# Edits to a minibinder against a NifU domain protein

The target is the NIF system FeS cluster assembly NifU N-terminal domain-containing protein from a Bacteroidota bacterium.

Target sequence: MNRSTGTSRTWKTSHGGRTVRYSKTYLEHFQAPRNIGEIDAPEGAAEAEHKGGGCFDRIRVTLRVRGGLVEEANFKARACSGTIAAASAGTEWAAGRPLEEVARVTPETLDDLLGGVPEKKRHSVELVAEALRLASADALEG

Starting binder sequence: PPRKSADELDELEDELDEAMREITELYTSGNPSPGDEETAELFKKFREIYAKIVKKQEEDEED

Modelled complex:
């Protein structure tokens, strides 16, 4: 049985420390978003918006579908940082996956991809999951 | 008024939020041009604030 050979330290309980607001993964997606754009004549497309929580976000997702797989996913958004980061991570995640899997994506999947989002950005992962699901459903119907 | 490590981190995070808000405006019109000086300065400001946050977090975890 191989255990990690690293130094085994009892982790200090956090009693006065603070966690940063944004994960490293969140900030990497925000500063270098993947898949900004719009696919011409896509197999699936959807727009979604959210107003509330201090944000008014709009997103359009377009999908290229080949052989039942999402070959490419792109987005355009007018949105807060959370929606930009979530759309970047979500479209990257969707590429190469079965269309029906993308049609069932959850906000929790996107939250996990981003290493956890702040509570005030929960609407962003909800909105992007909705847009991906709607675009996928559109592709399934066609 | 006393200044604590947590308050300093909160101030840096507020600065980061403001820097991100400025950058989101660029994304509304598409991908920002990497050669544009104004764009480069916004991302430089963002990275500098983030570096301070990471450094402050490391200091607080060692205390």
């Amino acid at each position: 049985m191989n255990r990690s050979t690293g130094t085994s330290r009892t982790w200090k309980t956090s009693h006065g420390g603070r966690t940063v607001r944004y994960s490293k993964t969140y900030l990497e997606h925000f500063q270098a978003p993947r898949n900004i754009g719009e696919i011409d004549a896509p197999e699936g497309a959807a727009e979604a918006e959210h107003k509330g929580g201090g944000c008014f976000d709009r997103i359009r997702v377009t999908l290229r579908v080949r052989g039942g797989l999402v070959e490419e996913a792109n987005f355009k958004a007018r949105a807060c940082s959370g929606t930009i980061a979530a759309a970047s991570a979500g479209t990257e995640w969707a590429a190469g996956r079965p269309l029906e899997e993308v049609a069932r994506v959850t906000p929790e999947t996107l939250d996990d991809l981003l290493g956890g989002v702040p509570e005030k950005k929960r609407h962003s992962v909800e909105l992007v999951a909705e847009a991906l699901r709607l675009a996928s459903a559109d592709a399934l119907e066609g | 008024p006393p200044r604590k490590s947590a308050d300093e981190l909160d101030e840096l995070e507020d600065e980061l939020d403001e820097a991100m808000r400025e950058i989101t405006e660029l994304y509304t019109s598409g991908n920002p041009s990497p050669g544009d000086e104004e764009t480069a300065e916004l991302f430089k400001k963002f990275r500098e604030i983030y570096a301070k946050i990471v450094k402050k977090q490391e200091e607080d975890e060692e205390d």

All structures are computed, and the binding effects estimated from them have not been measured.

(1) The first mutant changes binder isoleucine 23 to leucine, asparagine 31 to phenylalanine and tyrosine 50 to phenylalanine. It scores far below the starting design, which serves as the reference. Leu23 and Phe31 keep their respective contacts with target Phe30 and Ile36. The binder shifts, and Phe50 touches target Lys24, Glu28 and Gln31 as well as the tyrosine's partner, Leu27. These added neighbors are polar and may suit a bare ring poorly, but no single edit can be blamed.

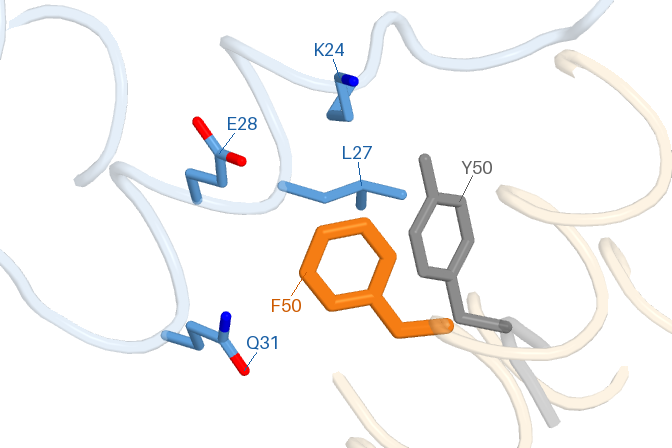
Binder tyrosine 50 (gray) to phenylalanine (orange), with target Lys24, Leu27, Glu28 and Gln31 in blue. Only one of the repeated predictions is pictured each time, with dashes for its possible hydrogen bonds; only those that persist from model to model count as bonds in the text.

(2) Changing binder tyrosine 27 to arginine, isoleucine 53 to tyrosine and valine 54 to leucine leaves computed binding about level, so the reference stays. Arg27 preserves the hydrogen bonds to the backbone of target Phe30 and Gln31 but gives up packing against Phe30, Ile36 and Ile84. In a shifted pose, Tyr53 bonds to the backbone of target Tyr22, and Leu54 reaches target Lys24 and Leu27. The gains and losses may cancel.

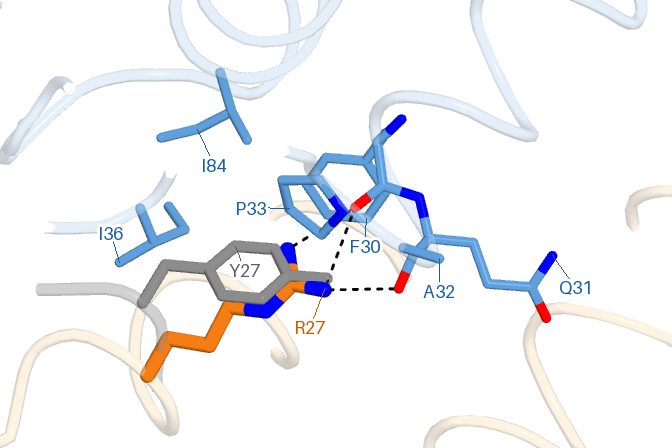
Binder tyrosine 27 to arginine, with target Phe30, Gln31, Pro33, Ile36 and Ile84.

(3) With binder tyrosine 27 changed to threonine and tyrosine 50 to phenylalanine, computed binding goes down sharply. The mutant cannot be placed reliably on the target, so its contacts are unknown. Threonine is probably too short to provide either the backbone hydrogen bonds or the nonpolar packing of Tyr27, although Phe50 was also present in mutant 1 and may contribute.

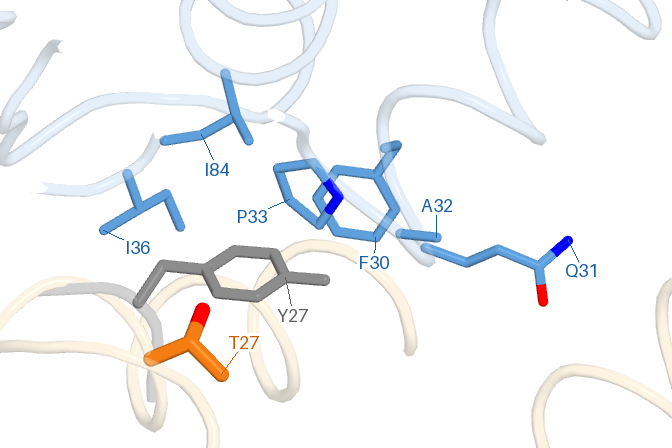
Binder tyrosine 27 to threonine, overlaid on the reference pose near target Phe30, Gln31, Pro33 and Ile36.

(4) The binder edits asparagine 31 to tryptophan, arginine 47 to asparagine and glutamine 57 to methionine are together computed to be unfavorable. Trp31 still rests on target Ile36, and position 47 still only grazes target Gln31. Met57 adds target His15 and Arg18 to the existing contact with Val20. These contacts do not explain the decline.

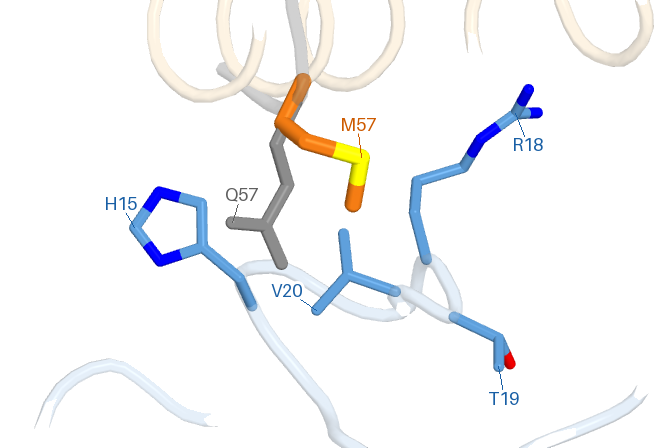
Binder glutamine 57 to methionine, with target His15, Arg18, Thr19 and Val20.

(5) Changing binder tyrosine 27 to tryptophan and glutamate 41 to arginine gives a much poorer predicted binder. Position 41 has no lasting target contact in either form, which points toward position 27. Tryptophan packs against target Phe30, Pro33 and Ile84 but loses Ile36 and the backbone hydrogen bonds. An aromatic ring alone appears insufficient here without a well-placed donor such as the tyrosine hydroxyl.

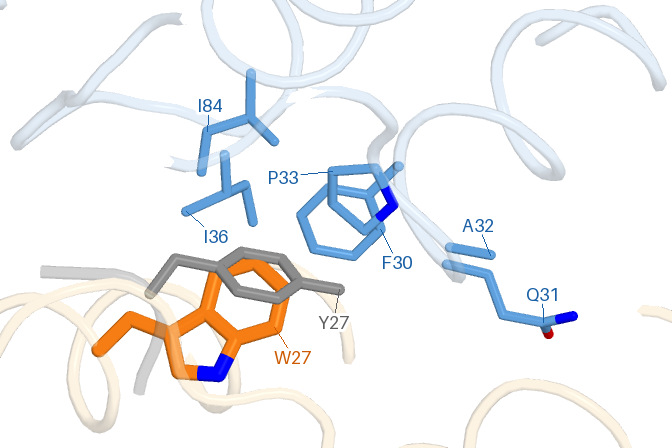
Binder tyrosine 27 to tryptophan, with target Phe30, Gln31, Pro33, Ile36 and Ile84.

(6) This mutant changes binder isoleucine 23 to tryptophan, phenylalanine 46 to leucine and isoleucine 53 to tryptophan, and it scores far below the reference. No dependable bound structure emerges. In the reference, binder Ile23 and Phe46 both press on target Phe30, while Ile53 only brushes target Val20. Enlarging one partner of Phe30 while shrinking another may spoil their shared fit.

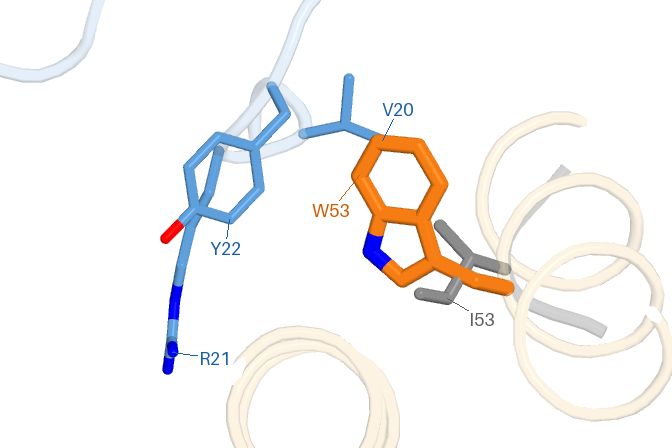
Binder isoleucine 53 to tryptophan, overlaid on the reference pose near target Val20, Arg21 and Tyr22.

(7) Changing binder isoleucine 23 to leucine, phenylalanine 43 to tyrosine and phenylalanine 46 to aspartate is predicted to be very harmful. The binder's placement becomes uncertain. Aspartate would put a charge where Phe46 covers target Leu27, Phe30 and Gln31. Burying a carboxylate on that largely nonpolar surface is a plausible cost, though its effect is not separated from the other edits.

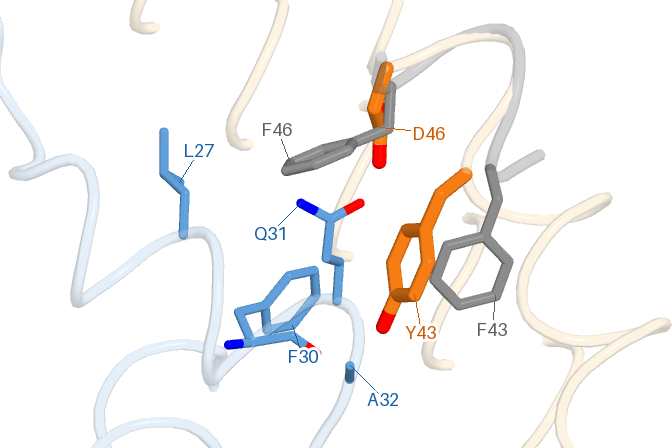
Binder phenylalanine 43 to tyrosine and phenylalanine 46 to aspartate, overlaid on the reference pose near target Leu27, Phe30 and Gln31.

(8) When binder asparagine 31 changes to threonine and phenylalanine 43 to serine, computed binding goes down steeply. Thr31 no longer holds the loop's contact with target Ile36, and Ser43 scarcely reaches target Gln31, against which the phenyl ring lay. Both replacements have less reach, so lost packing is a likely cause. A new salt bridge from binder Glu13 to target Arg21 does not compensate.

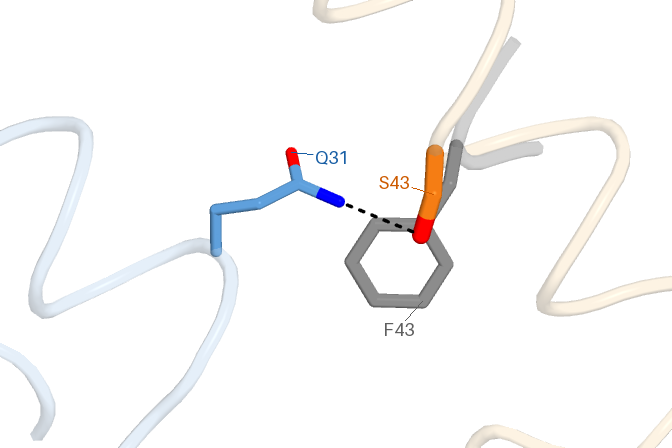
Binder phenylalanine 43 to serine, with target Gln31.

(9) The binder edits aspartate 17 to leucine and phenylalanine 43 to tyrosine are computed to be strongly unfavorable. The modeled complex is too uncertain to interpret. In the reference, Asp17 forms salt bridges with target Arg21 and Lys120 and a hydrogen bond with target Tyr22. A leucine side chain can make none of these, which may explain the result, although Tyr43 is never tested alone.

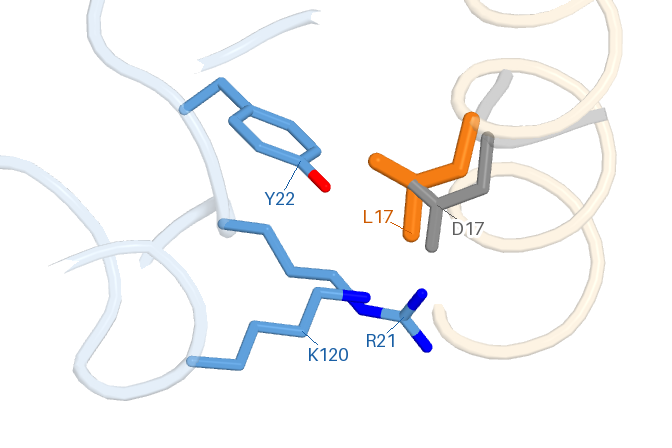
Binder aspartate 17 to leucine, overlaid on the reference pose near target Arg21, Tyr22 and Lys120.

(10) With binder aspartate 10 changed to asparagine and proline 34 to glutamate, computed binding goes up. Both edits are carried forward in the new reference. Asp10 had a salt bridge to target Arg18 and a hydrogen bond from its backbone to target Arg21, whereas Asn10 only skims Arg21. Position 34, in the binder's loop, has no persistent target contact before or after. The contacts do not account for the gain.

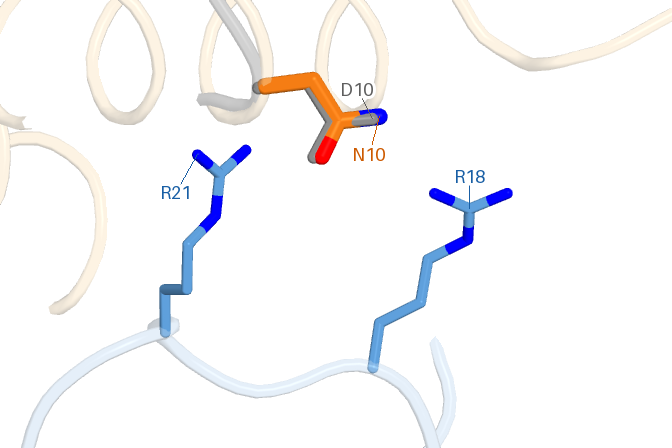
Binder aspartate 10 to asparagine near target Arg18 and Arg21, with the earlier binder overlaid on the new pose.

(11) Changing binder leucine 9 to methionine, alanine 40 to arginine and glutamine 57 to lysine is predicted to be harmless but no real help, and the reference is retained. Met9 grazes target Thr19 as leucine did, position 40 still finds no steady partner, and Lys57 lies against target Val20 like the glutamine. Unchanged contacts are consistent with the level outcome.

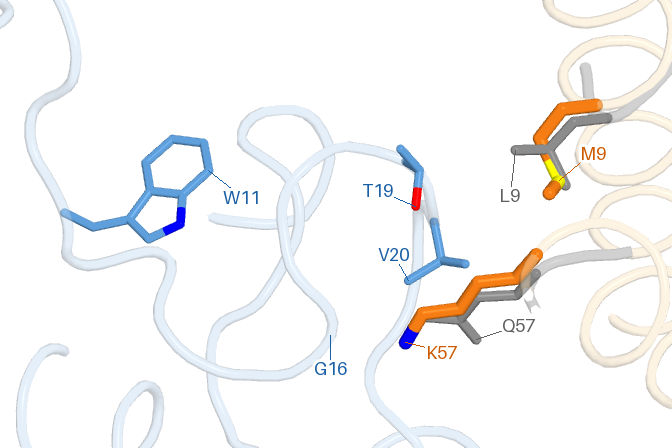
Binder glutamine 57 to lysine and leucine 9 to methionine, with target Trp11, Gly16, Thr19 and Val20.

(12) A mutant changing binder glutamate 13 to leucine and isoleucine 23 to glutamine is a much poorer predicted binder. Leu13 still lies against target Arg21 but loses the hydrogen bonds to it, and Gln23 sets a polar amide beside the ring of target Phe30. The binder moves, and its Gln57 leaves target Val20. Either mismatch could be responsible, since a polar site receives a hydrocarbon and a nonpolar site receives an amide.

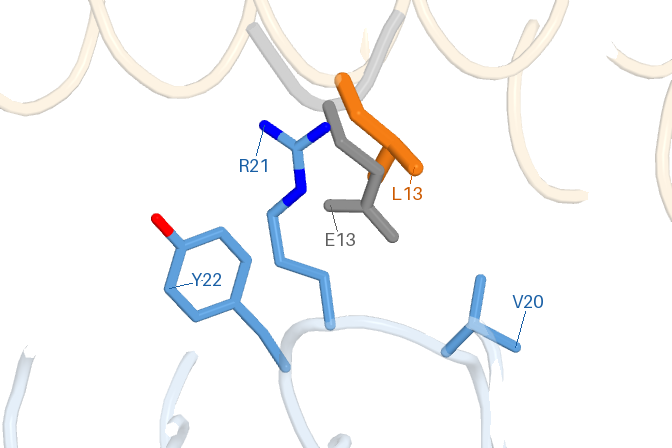
Binder glutamate 13 to leucine, with target Val20, Arg21 and Tyr22.

(13) Changing binder tyrosine 27 to arginine and isoleucine 53 to tyrosine yields a mutant that scores below the reference. Arg27 retains only a hydrogen bond to the backbone of target Phe30 and contact with Pro33. Tyr53 engages target Arg21, Tyr22 and Leu27, while the pose shifts and binder Asp14 and Asp17 lose their salt bridges to Arg21. Mutant 2 held level with these edits plus Leu54, so that leucine may have compensated, although the reference also differed.

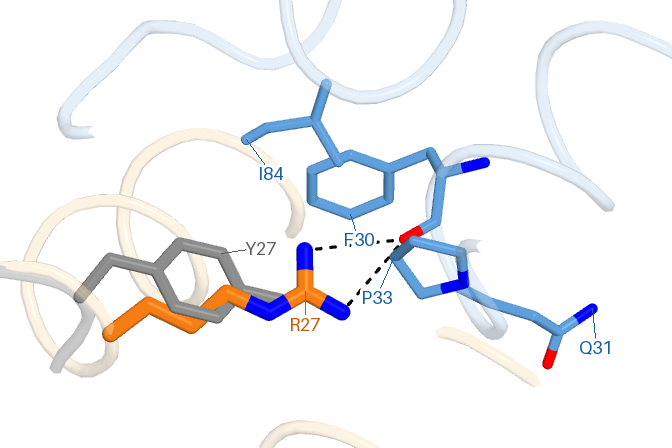
Binder tyrosine 27 to arginine near target Phe30, Gln31, Pro33 and Ile84, with the earlier binder overlaid on the new pose.

(14) With binder aspartate 7 changed to arginine and tyrosine 27 to arginine, computed binding goes down. Position 7 has no stable target contact in either form. Arg27 keeps the hydrogen bonds to the target backbone but packs only against target Pro33. Binder Thr24 and Asn31 also lose target Phe30 and Ile36, respectively. Taken with mutant 5, this suggests that position 27 benefits from both the ring and the hydroxyl of tyrosine.

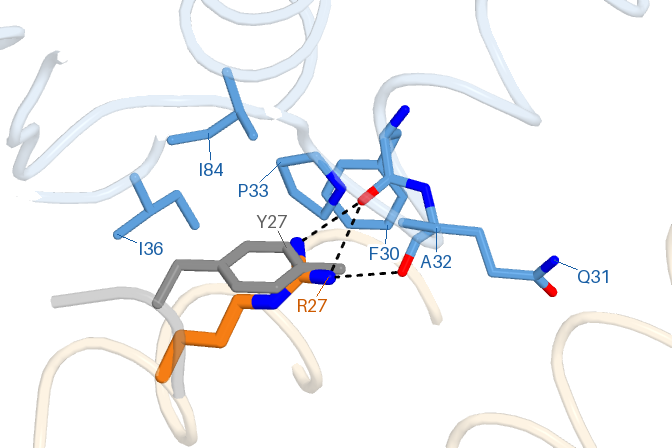
Binder tyrosine 27 to arginine, beside target Phe30, Gln31, Pro33, Ile36 and Ile84.

(15) The binder edits alanine 6 to glutamate, isoleucine 53 to tyrosine and aspartate 60 to leucine are computed to be roughly neutral and are not kept. Tyr53 bonds to the backbone of target Tyr22 and packs against Tyr22 and Leu27. As the binder shifts, target Arg21 trades its salt bridge with binder Asp14 for bridges with Glu6 and Glu13. Leu60 loses the aspartate's contact with target Trp11, and the losses may offset the gains.

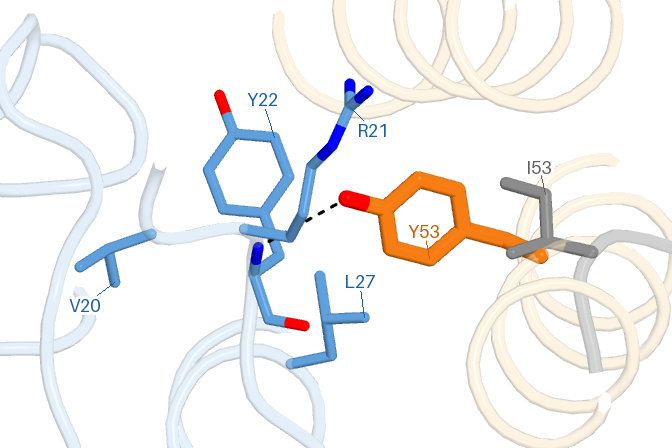
Binder isoleucine 53 to tyrosine, with target Val20, Arg21, Tyr22 and Leu27.

(16) Changing binder threonine 28 to alanine, tyrosine 50 to lysine and isoleucine 53 to tyrosine gives a better predicted binder, which becomes the reference. Ala28 maintains the contact with target Arg78. Lys50 still lies on target Leu27 and adds a hydrogen bond to target Gln31, as suits a long aliphatic chain with a polar tip. In a shifted pose, Tyr53 packs against target Arg21, Tyr22 and Leu27 and bonds to the Tyr22 backbone. Earlier mutants with Tyr53 brought no net gain, so the credit goes to the combination.

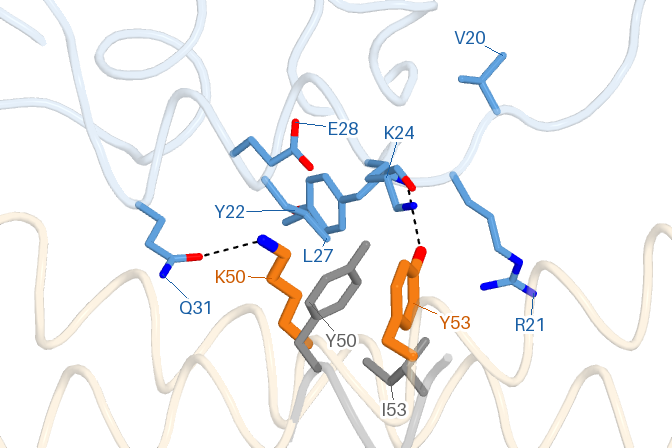
Binder tyrosine 50 to lysine and isoleucine 53 to tyrosine, with target Arg21, Tyr22, Leu27 and Gln31.

(17) Changing binder isoleucine 23 to phenylalanine, glycine 30 to valine and tyrosine 53 to tryptophan is predicted to be very harmful. No trustworthy pose is found, so any explanation is tentative. Phe23 may crowd target Phe30, valine may restrict the binder's loop near target Ile36, and Trp53 may not reproduce the tyrosine's hydrogen bond to the target backbone.

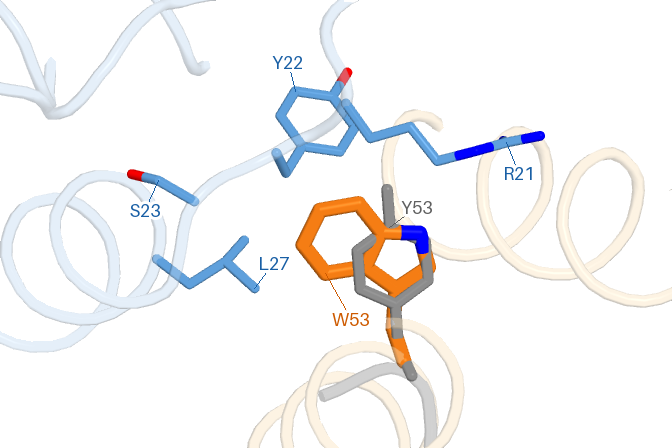
Binder tyrosine 53 to tryptophan, overlaid on the reference pose near target Arg21, Tyr22, Ser23 and Leu27.

(18) This mutant changes binder leucine 9 to tryptophan, tyrosine 53 to arginine and glutamine 57 to asparagine, and it scores below the reference. Trp9 stays against target Arg21. Arg53 keeps the bond to the backbone of target Tyr22 and the contact with Leu27, but no longer packs against Arg21 or Tyr22. The shorter Asn57 loses the glutamine's bond to that same backbone. Binder Asn10 and Glu13 also lose their polar links to target Arg21, so several losses may add up.

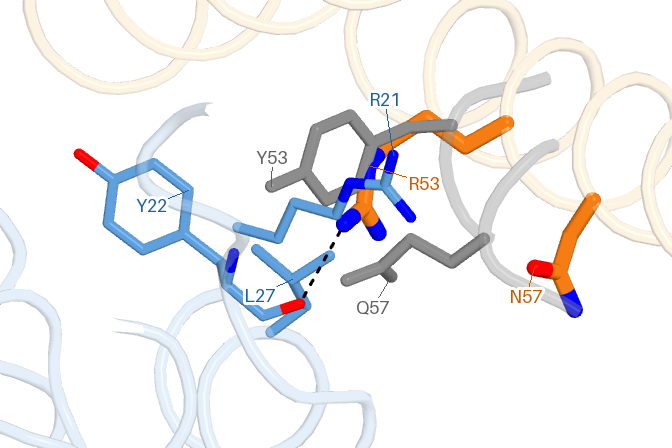
Binder tyrosine 53 to arginine and glutamine 57 to asparagine, with target Arg21, Tyr22 and Leu27.

(19) When binder isoleucine 23 changes to methionine and tyrosine 53 to aspartate, computed binding goes down sharply. Met23 remains against target Phe30, but Asp53 hardly reaches target Arg21, Tyr22 and Leu27 and makes no hydrogen bond to the backbone. Binder Asn10 and Glu13 again lose their links to target Arg21. Aspartate is probably too short to fill the tyrosine's place, though Met23 may share the cost.

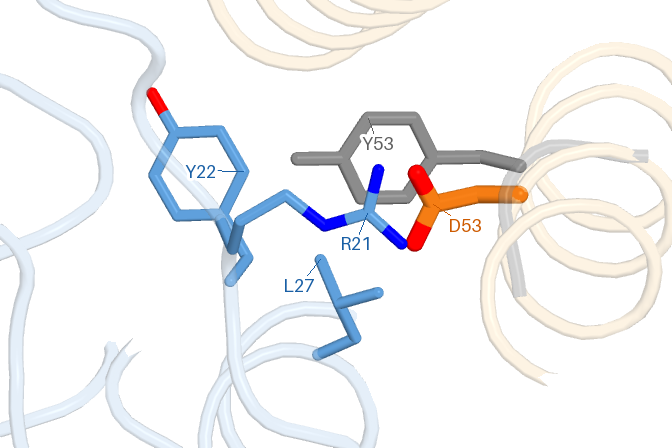
Binder tyrosine 53 to aspartate near target Arg21, Tyr22 and Leu27, with the earlier binder overlaid on the new pose.

The best predicted binder is mutant 16, which scores above the starting design and has a confidently modeled interface. It carries aspartate 10 to asparagine, threonine 28 to alanine, proline 34 to glutamate, tyrosine 50 to lysine and isoleucine 53 to tyrosine.

Final binder sequence: PPRKSADELNELEDELDEAMREITELYASGNPSEGDEETAELFKKFREIKAKYVKKQEEDEED

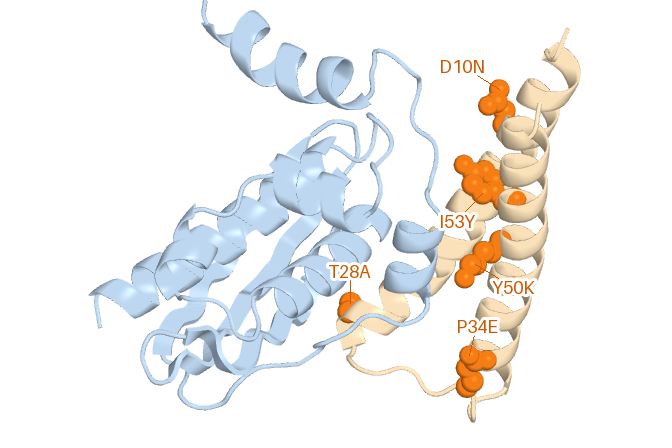
The final complex, with the target in pale blue, the binder in pale orange and the side chains that differ from the start as orange spheres.

The predictions favor a binder whose two helices cover target Leu27 and Phe30 with nonpolar side chains, here Leu16, Met20, Ile23 and Phe46. Tyrosines at binder positions 27 and 53 complement this patch, each combining ring packing with hydrogen bonding to the target backbone. Tyr27 engages the surface around target Phe30, Gln31 and Pro33. Tyr53 engages target Arg21, Tyr22 and Leu27, but gives a predicted gain only alongside Ala28 and Lys50, whose polar tip reaches target Gln31. Acidic side chains are favored at binder positions 13 and 17, facing the basic patch of target Arg21 and Lys120.

The predictions argue against making those acidic positions nonpolar, shrinking binder Phe43 or Phe46, or replacing Tyr27 or Tyr53 with a side chain that supplies only bulk or only a hydrogen bond. Every mutant that replaces binder Ile23 also scores far below its reference, so isoleucine is the safest choice there. Because all edits come in combinations, these preferences for individual positions remain inferences.